# Substitutions in a minibinder against a Bacteroidota sigma-70 subunit

Target, RNA polymerase subunit sigma-70 (possibly a single domain): MYAMTKEEKQKRFTLFLKEHQGIIRKLCRGYSNNVEDFEDNVQEVHYQLWKSIDRFEERSSAGTWVYRLTLNVCLYNLSKRKKRVDYPMEGKVVTELADAKHEFFREDGPVRILYDSIALLKPIERTIIMLYLEKKEHAVIAEVVGLSVSNVGVKVNRIKKKLKEIVNERLAGNVE

Starting minibinder, 71 residues: SKSPDEIRADEIIYRVIELFRIKKERGGPATPEEREEFRRLKREFNAINARSGGKYSDAQALMALIEDEFQ

Backbone model:
């Protein structure tokens, strides 16, 4: 597939973000320890999507491709202090990201506890549980993380049980 | 200040957590009344989240973690 015109690329990029921005932000939230890391991860994902969207081959679903692209960005940034890519996108997109990241970084409460608990998991396990919580089938998760469907099933059950225990412990023992 | 939808979304999340804690402290499966309340709360939360364009999707993950306790 050859490169699109600039207008076609912008239109496709905008539609892709509209459809996938929710999952991009959720995945980035699971790999980000603070607002700055979250903003950096989301912005880098947007940049890589922009660079790659005219090369997207429809051999896998768009969702799977977005998950892998997002995972690659988040794992790279998690492992290193990486080059922050300054992407001169339209200011509206940057503004929307800033607003959204505040919504995803609650100060306290059960949602914060959930994401803090997810951050204690190994990186591959974070991806597995985040996709499961997005209601993705085990086969889709297996394709994304490069594991067998059986192995994904075992890991999902173990992680889910562990997270429920943490949520119950940290919220159930209220001391007033 | 928070919008009415934001306030209600927070209330739903705290109520769902309370149902989860009550079930865990009691032990055993969710009662029919608890299952019905959870379904109602989930439906209302999903409607709020959908009309906001996914503003509350991080909280939806918590709902998804807990929901099999009430199925």
């Amino acid at each position: 597939m050859y490169a699109m015109t600039k207008e076609e690329k912008q239109k496709r990029f905008t539609l892709f973000l509209k459809e996938h921005q929710g999952i991009i932000r959720k995945l980035c939230r699971g790999y980000s320890n603070n607002v700055e890391d979250f903003e950096d991860n989301v912005q880098e994902v947007h940049y890589q999507l922009w660079k790659s969207i005219d090369r997207f081959e429809e051999r896998s679903s768009a969702g799977t491709w977005v998950y892998r692209l997002t995972l690659n960005v988040c794992l790279y940034n998690l492992s290193k202090r990486k080059k922050r890519v300054d992407y001169p996108m339209e200011g509206k997109v940057v503004t929307e990201l800033a607003d959204a990241k505040h919504e995803f970084f609650r100060e306290d409460g059960p949602v914060r506890i959930l994401y803090d608990s997810i951050a204690l998991l190994k990186p591959i396990e974070r991806t597995i549980i985040m996709l499961y919580l997005e209601k993705k089938e085990h086969a889709v998760i297996a394709e994304v993380v490069g594991l067998s469907v059986s192995n994904v099933g075992v890991k999902v059950n173990r992680i889910k049980k562990k997270l429920k225990e943490i949520v119950n412990e940290r919220l159930a023992g209220n001391v007033e | 200040s928070k919008s009415p939808d934001e306030i209600r979304a927070d209330e739903i999340i705290y109520r769902v957590i309370e149902l989860f804690r009550i079930k865990k402290e009691r032990g055993g499966p969710a009662t029919p009344e608890e299952r019905e309340e959870f379904r109602r709360l989930k439906r209302e939360f999903n409607a709020i989240n959908a009309r906001s364009g996914g503003k509350y999707s991080d909280a939806q993950a918590l709902m998804a973690l807990i929901e099999d306790e009430f199925q």

The target site had a nonpolar patch including Pro110, Val111, Leu114, Leu133 and Leu163, bordered by Lys135, Lys160 and Lys164. The binder met it mainly through helices 1 and 3. All structures and outcomes here came from computation, and none was measured. Each design was built on the best so far, called the current lead.

## Helix 3 and the target's lysines

The first design was L65E+D68E. Binder Leu65 had rested against target Lys160, Leu163 and Lys164, while binder Asp68 formed salt bridges with both lysines. The variant was predicted to bind far more weakly than the starting design, which remained the lead. In a shifted pose, Glu65 paired with target Lys160 and hydrogen-bonded to Tyr132, but Glu68 found no lasting partner. The new polar contacts probably could not repay the lost packing and salt bridges.

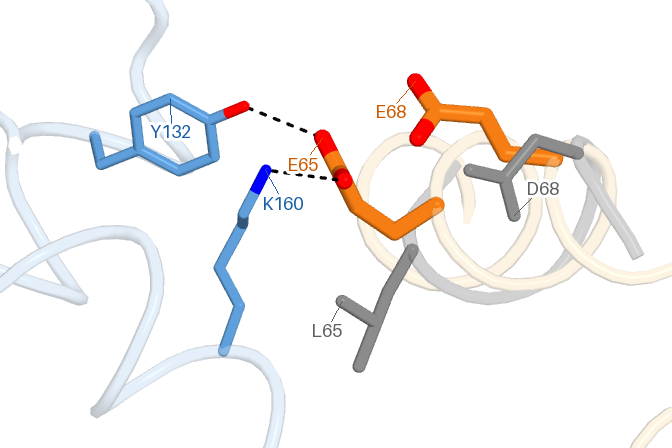
L65E+D68E near target Tyr132 and Lys160, with the old binder laid onto the new pose, old side chains gray, new ones orange and target residues blue. Here and below, any dashes link polar atoms that lie close in one sampled model; only those that persist from model to model count as bonds in the text.

A59Y+A64K replaced two binder alanines: Ala59 had grazed target Arg106 and Val111, and Ala64 had touched target Leu133. The modelled hold on the target was stronger, and this design became the current lead. Tyr59 settled against target Val111, while Lys64 reached across target Tyr132, Leu133 and Lys135. Binder Asp58 also traded target Arg106 for Lys26 and gained a hydrogen bond to Tyr115. The longer side chains likely covered more surface, though neither was tested alone.

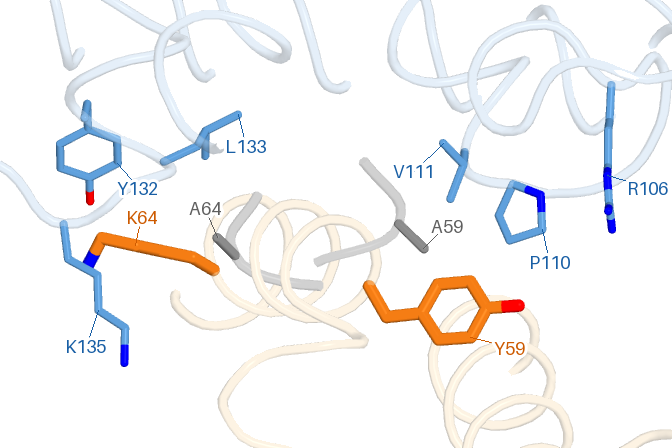
A59Y+A64K with target Arg106, Val111, Tyr132, Leu133 and Lys135.

## Helix 1 and the start of helix 3

In R21F+S57W, aromatic rings replaced binder Arg21, which had lain against target Leu171 and Ala172, and binder Ser57, which had hydrogen-bonded to target Lys26. The prediction marked the pair as strongly affinity-lowering. No reliable pose emerged, so contacts could not explain the result.

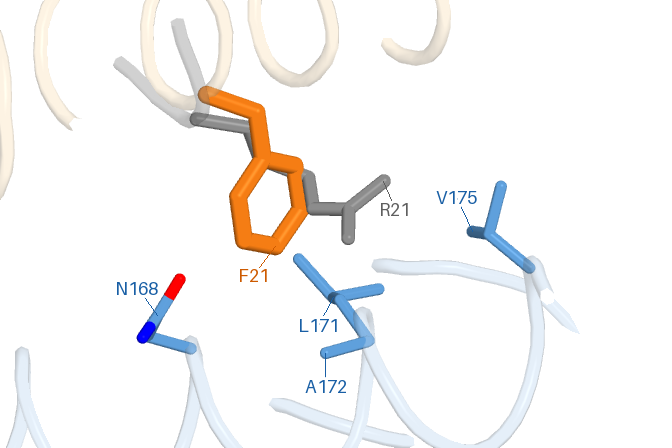
R21F beside target Asn168, Leu171, Ala172 and Val175.

I13L+Y14V changed two binder residues that had both leaned on target Pro110. The mutant was expected to bind about as well as the current lead and was not kept. Leu13 still reached the proline, whereas Val14 made no consistent contact, suggesting that the tyrosine's packing had contributed little.

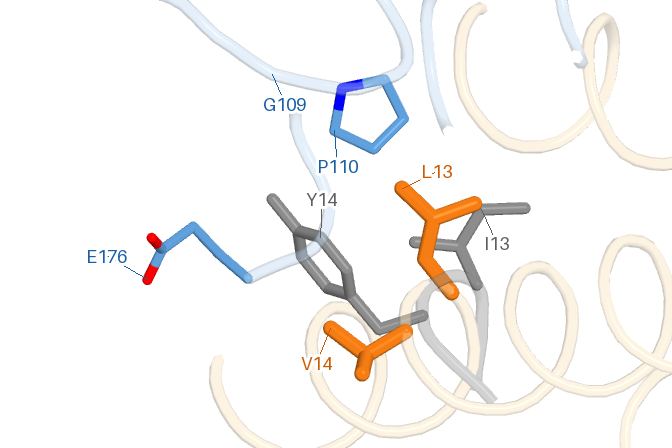
I13L+Y14V near target Gly109 and Pro110.

## Helix 3 and the nonpolar patch

L65Q altered only the binder leucine lying against target Lys160, Leu163 and Lys164. Predicted binding was much weaker than for the current lead, and the binder could not be placed with confidence. Glutamine is roughly leucine's size, so its polar amide was the likely problem among a leucine and the hydrocarbon stems of lysines.

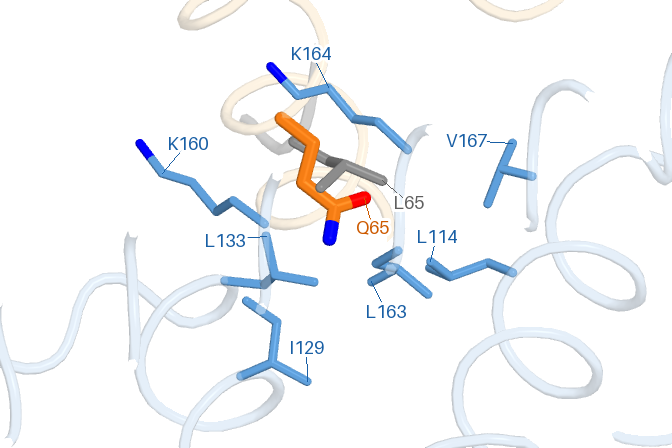
L65Q laid onto the earlier pose, among target Leu114, Leu133, Lys160, Leu163 and Lys164.

Next came R21V+L62Q. Binder Arg21 had touched target Leu171 and Ala172, and binder Leu62 had sat on target Pro110 and Leu114. The computed hold was far weaker, with no trustworthy pose to inspect. Burying an amide against nonpolar side chains was a plausible cause, although Val21 may have contributed.

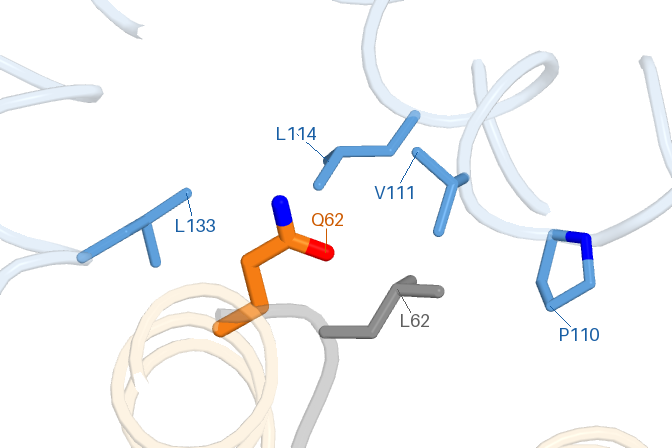
L62Q laid onto the earlier pose, with target Pro110, Val111, Leu114 and Leu133.

L62G+K64D+L65F replaced both of those binder leucines along with Lys64, which had spanned target Tyr132, Leu133 and Lys135. It was predicted to lower affinity sharply. The pose moved: Gly62 hardly reached the target, Asp64 retained only target Lys135, and Phe65 met target Leu114, Leu133 and Leu163. Glycine probably left a gap and loosened the helix, but its effect could not be separated from the others.

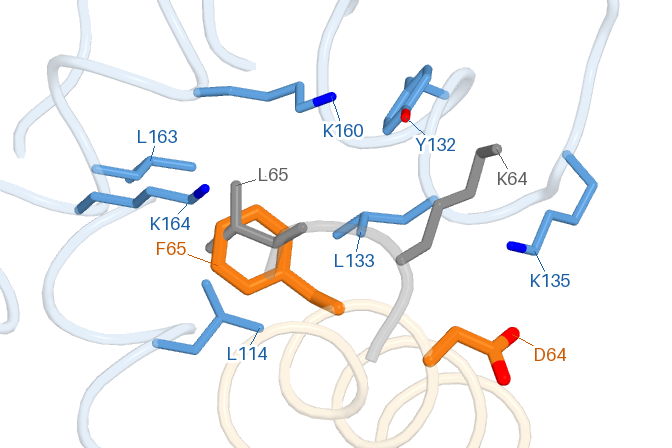
K64D+L65F with target Leu114, Leu133, Lys135 and Leu163.

D58P+K64E+L65V revisited binder Lys64 and Leu65 and also changed Asp58, which had paired with target Lys26, touched Val111 and hydrogen-bonded to Tyr115. The mutant was expected to bind far less avidly than the current lead. In a rearranged complex, Pro58 made a backbone hydrogen bond to target Tyr115, and Val65 contacted target Leu114, Leu133 and Val167. Glu64 paired with target Lys26 but sat near Glu134. Charge repulsion, proline's rigidity and valine's shorter reach could each have hurt.

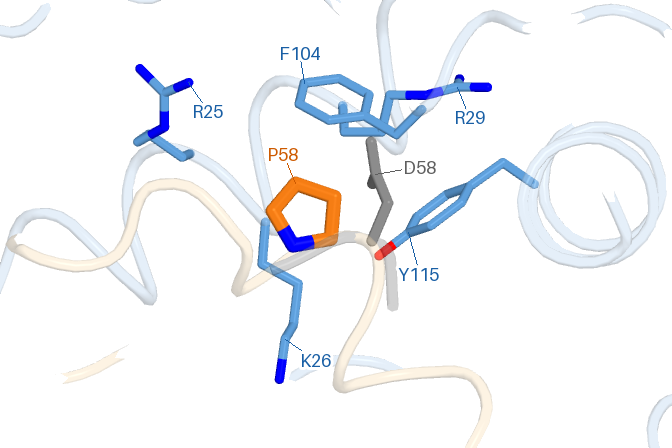
D58P near target Arg25, Arg29, Phe104 and Tyr115, with the old binder laid onto the new pose.

## Around target Pro110 and Leu171

Y14R+R21K changed binder Tyr14, which had touched target Pro110, and binder Arg21, the neighbor of target Leu171 and Ala172. Predicted binding was about on par with the current lead, which stayed. Lys21 kept the Leu171 contact, while Arg14 had no stable partner. Again the tyrosine looked dispensable, and lysine's stem apparently stood in for arginine's.

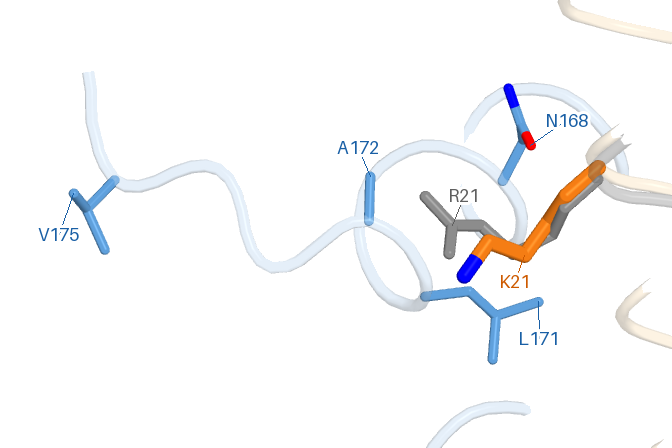
R21K beside target Asn168, Leu171 and Ala172.

Before I13V+D58E+Y59R, binder Ile13 had touched target Pro110, Asp58 had engaged target Lys26, Val111 and Tyr115, and Tyr59 had covered target Val111. The modelled hold was stronger, and all three substitutions entered the current lead. Glu58 gave up the salt bridge but kept the Tyr115 hydrogen bond and reached target Leu114. Val13 and Arg59 both met target Pro110. Elsewhere, binder Tyr14 gained target Leu171 as Arg21 lost it, and binder Leu62 gained target Val167. Better seating on the nonpolar patch may have been responsible, with no single substitution isolated.

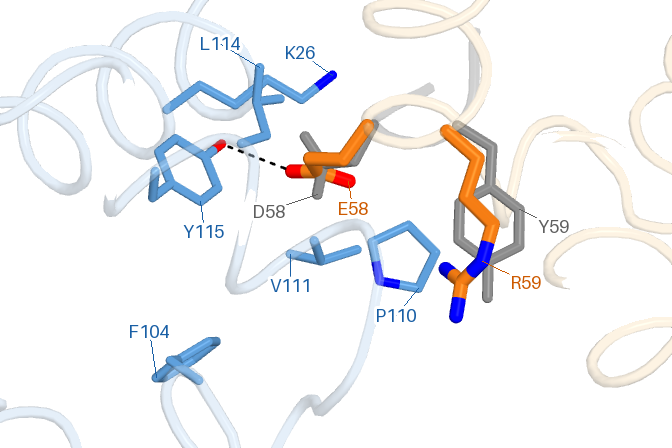
D58E+Y59R with target Lys26, Pro110, Val111, Leu114 and Tyr115.

## Helix 3 and target Val167

I66F replaced a binder isoleucine that had touched target Lys164. It was predicted to enhance affinity and was carried forward. Phe66 kept that contact and extended to target Val167, so the larger ring likely buried nonpolar surface that isoleucine had missed.

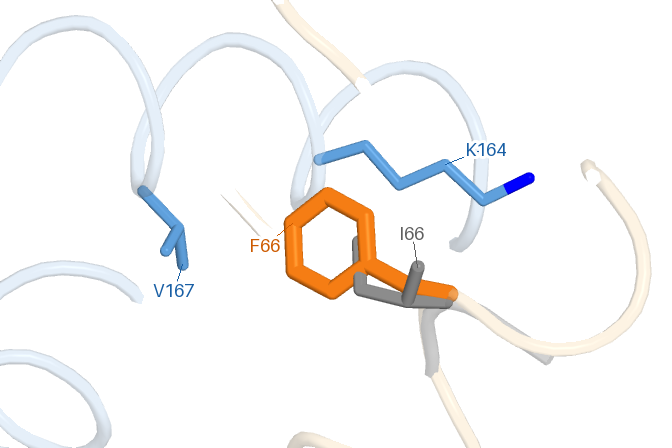
I66F against target Lys164 and Val167.

L62K+F66V changed that phenylalanine together with binder Leu62, by then nestled among target Pro110, Leu114 and Val167. The mutant was expected to bind much less avidly than the current lead and gave no dependable pose. A charge in such nonpolar surroundings was probably costly, and valine may also have surrendered the ring's reach.

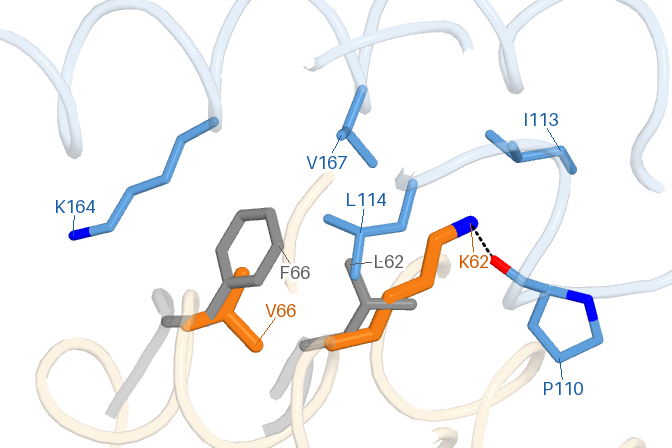
L62K+F66V with target Pro110, Leu114, Lys164 and Val167.

## Across the center and rim

In N46D+R59H+K64Y, binder Asn46 on helix 2 had lacked a regular target contact, Arg59 had touched target Pro110, and Lys64 had spanned target Tyr132, Leu133 and Lys135. Binding was predicted to roughly match the current lead, which was retained. His59 and Tyr64 kept the same partners, and Asp46 gained none. Packing therefore seemed more important than positive charge at binder positions 59 and 64.

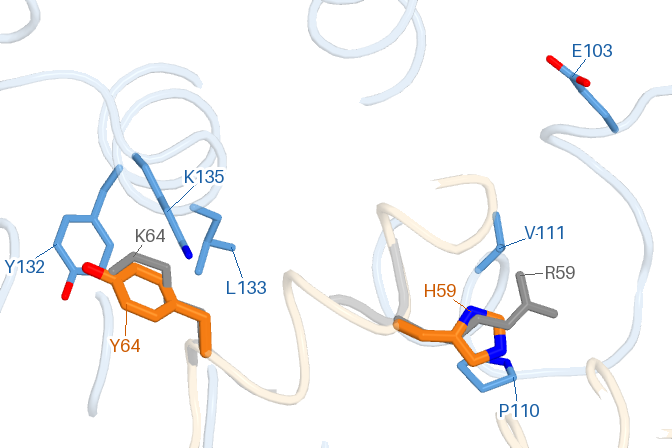
R59H+K64Y with target Pro110, Tyr132, Leu133 and Lys135.

K2T+K24E+L62T altered binder Lys2, near target Arg106; binder Lys24, salt-bridged to target Glu165; and binder Leu62 on the nonpolar patch. The computed hold was far weaker. Thr2 and Glu24 made no persistent contacts, and Thr62 only brushed target Pro110 and Leu114. Losing both the leucine's packing and the salt bridge presumably outweighed any relief from repulsion at position 2.

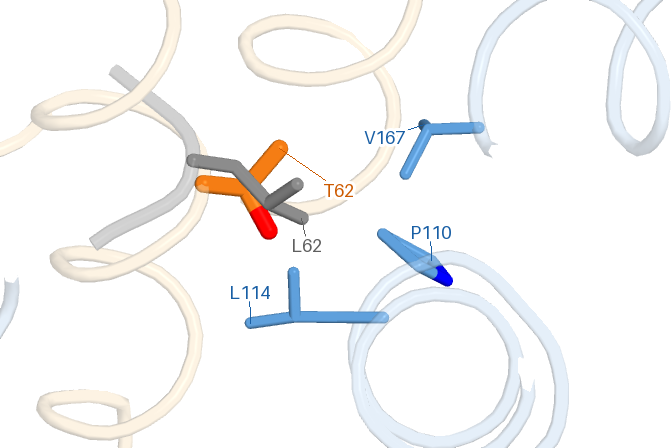
L62T beside target Pro110, Leu114 and Val167.

L65S returned to the binder leucine against target Lys160, Leu163 and Lys164. The prediction classed it as strongly affinity-lowering. Ser65 scarcely reached those residues or target Leu133. Together with L65Q, this suggested that the position needed both bulk and nonpolar character.

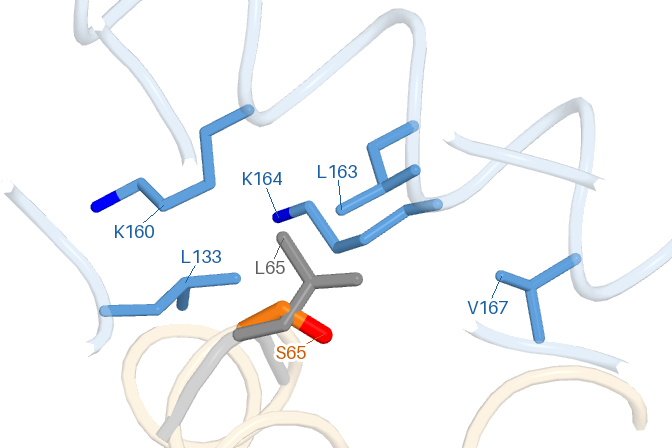
L65S among target Leu133, Lys160, Leu163 and Lys164.

R59A+K64A+F66I changed binder Arg59 on target Pro110, Lys64 on target Tyr132, Leu133 and Lys135, and Phe66 on target Lys164 and Val167. The mutant was expected to bind far less avidly than the current lead. The binder shifted, leaving Ala59 on target Phe105, Ala64 on target Leu133 alone and Ile66 just grazing target Lys164. Restoring these three starting residues likely removed packing that had steadied helix 3.

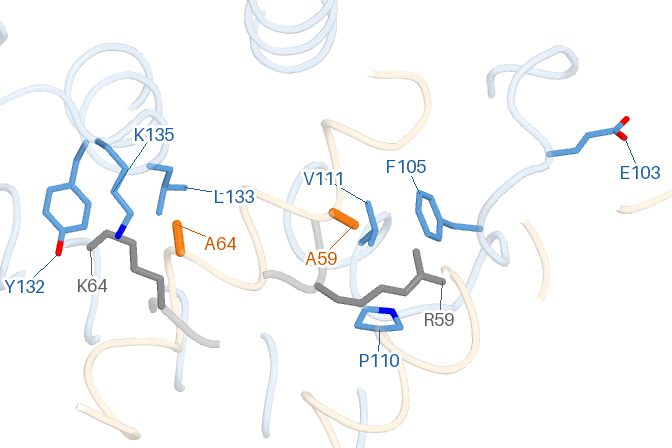
R59A+K64A with target Phe105, Pro110, Tyr132, Leu133 and Lys135.

## The whole interface

The best design overall carried I13V+D58E+A59R+A64K+I66F. It was predicted to bind far better than the start, with a confidently modelled interface.

Final sequence: SKSPDEIRADEIVYRVIELFRIKKERGGPATPEEREEFRRLKREFNAINARSGGKYSERQALMKLFEDEFQ

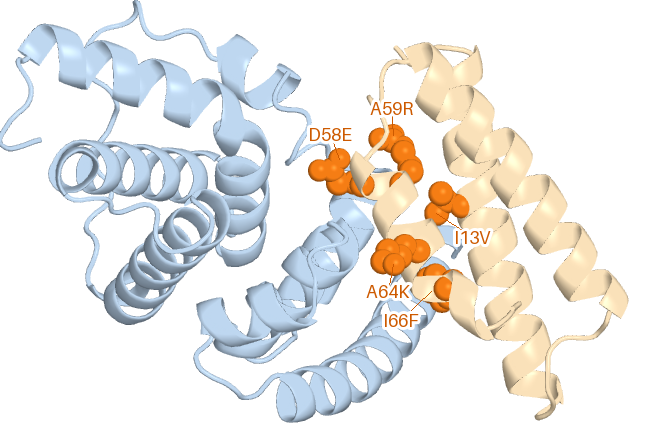
The final complex, with the target pale blue, the binder pale orange and side chains differing from the start as orange spheres.

The predictions favored a nonpolar center on binder helix 3: Leu62 against target Pro110, Leu114 and Val167, Leu65 against target Leu163 and the flanking lysines, and Phe66 reaching target Val167. Single substitutions supported the choices at 65 and 66, whereas 62 was only changed alongside other positions.

Around that center, they favored side chains long enough to pack at binder positions 59 and 64, whether basic or aromatic, and an acidic residue at 58 hydrogen-bonding to target Tyr115. The best design also kept binder Asp68 and Glu69 facing the target's lysines, although their separate value was untested. Binder positions 13, 14 and 21 tolerated some variation. The changes to avoid were polar, charged or small residues at 62 and 65, and trimming 59, 64 and 66 together.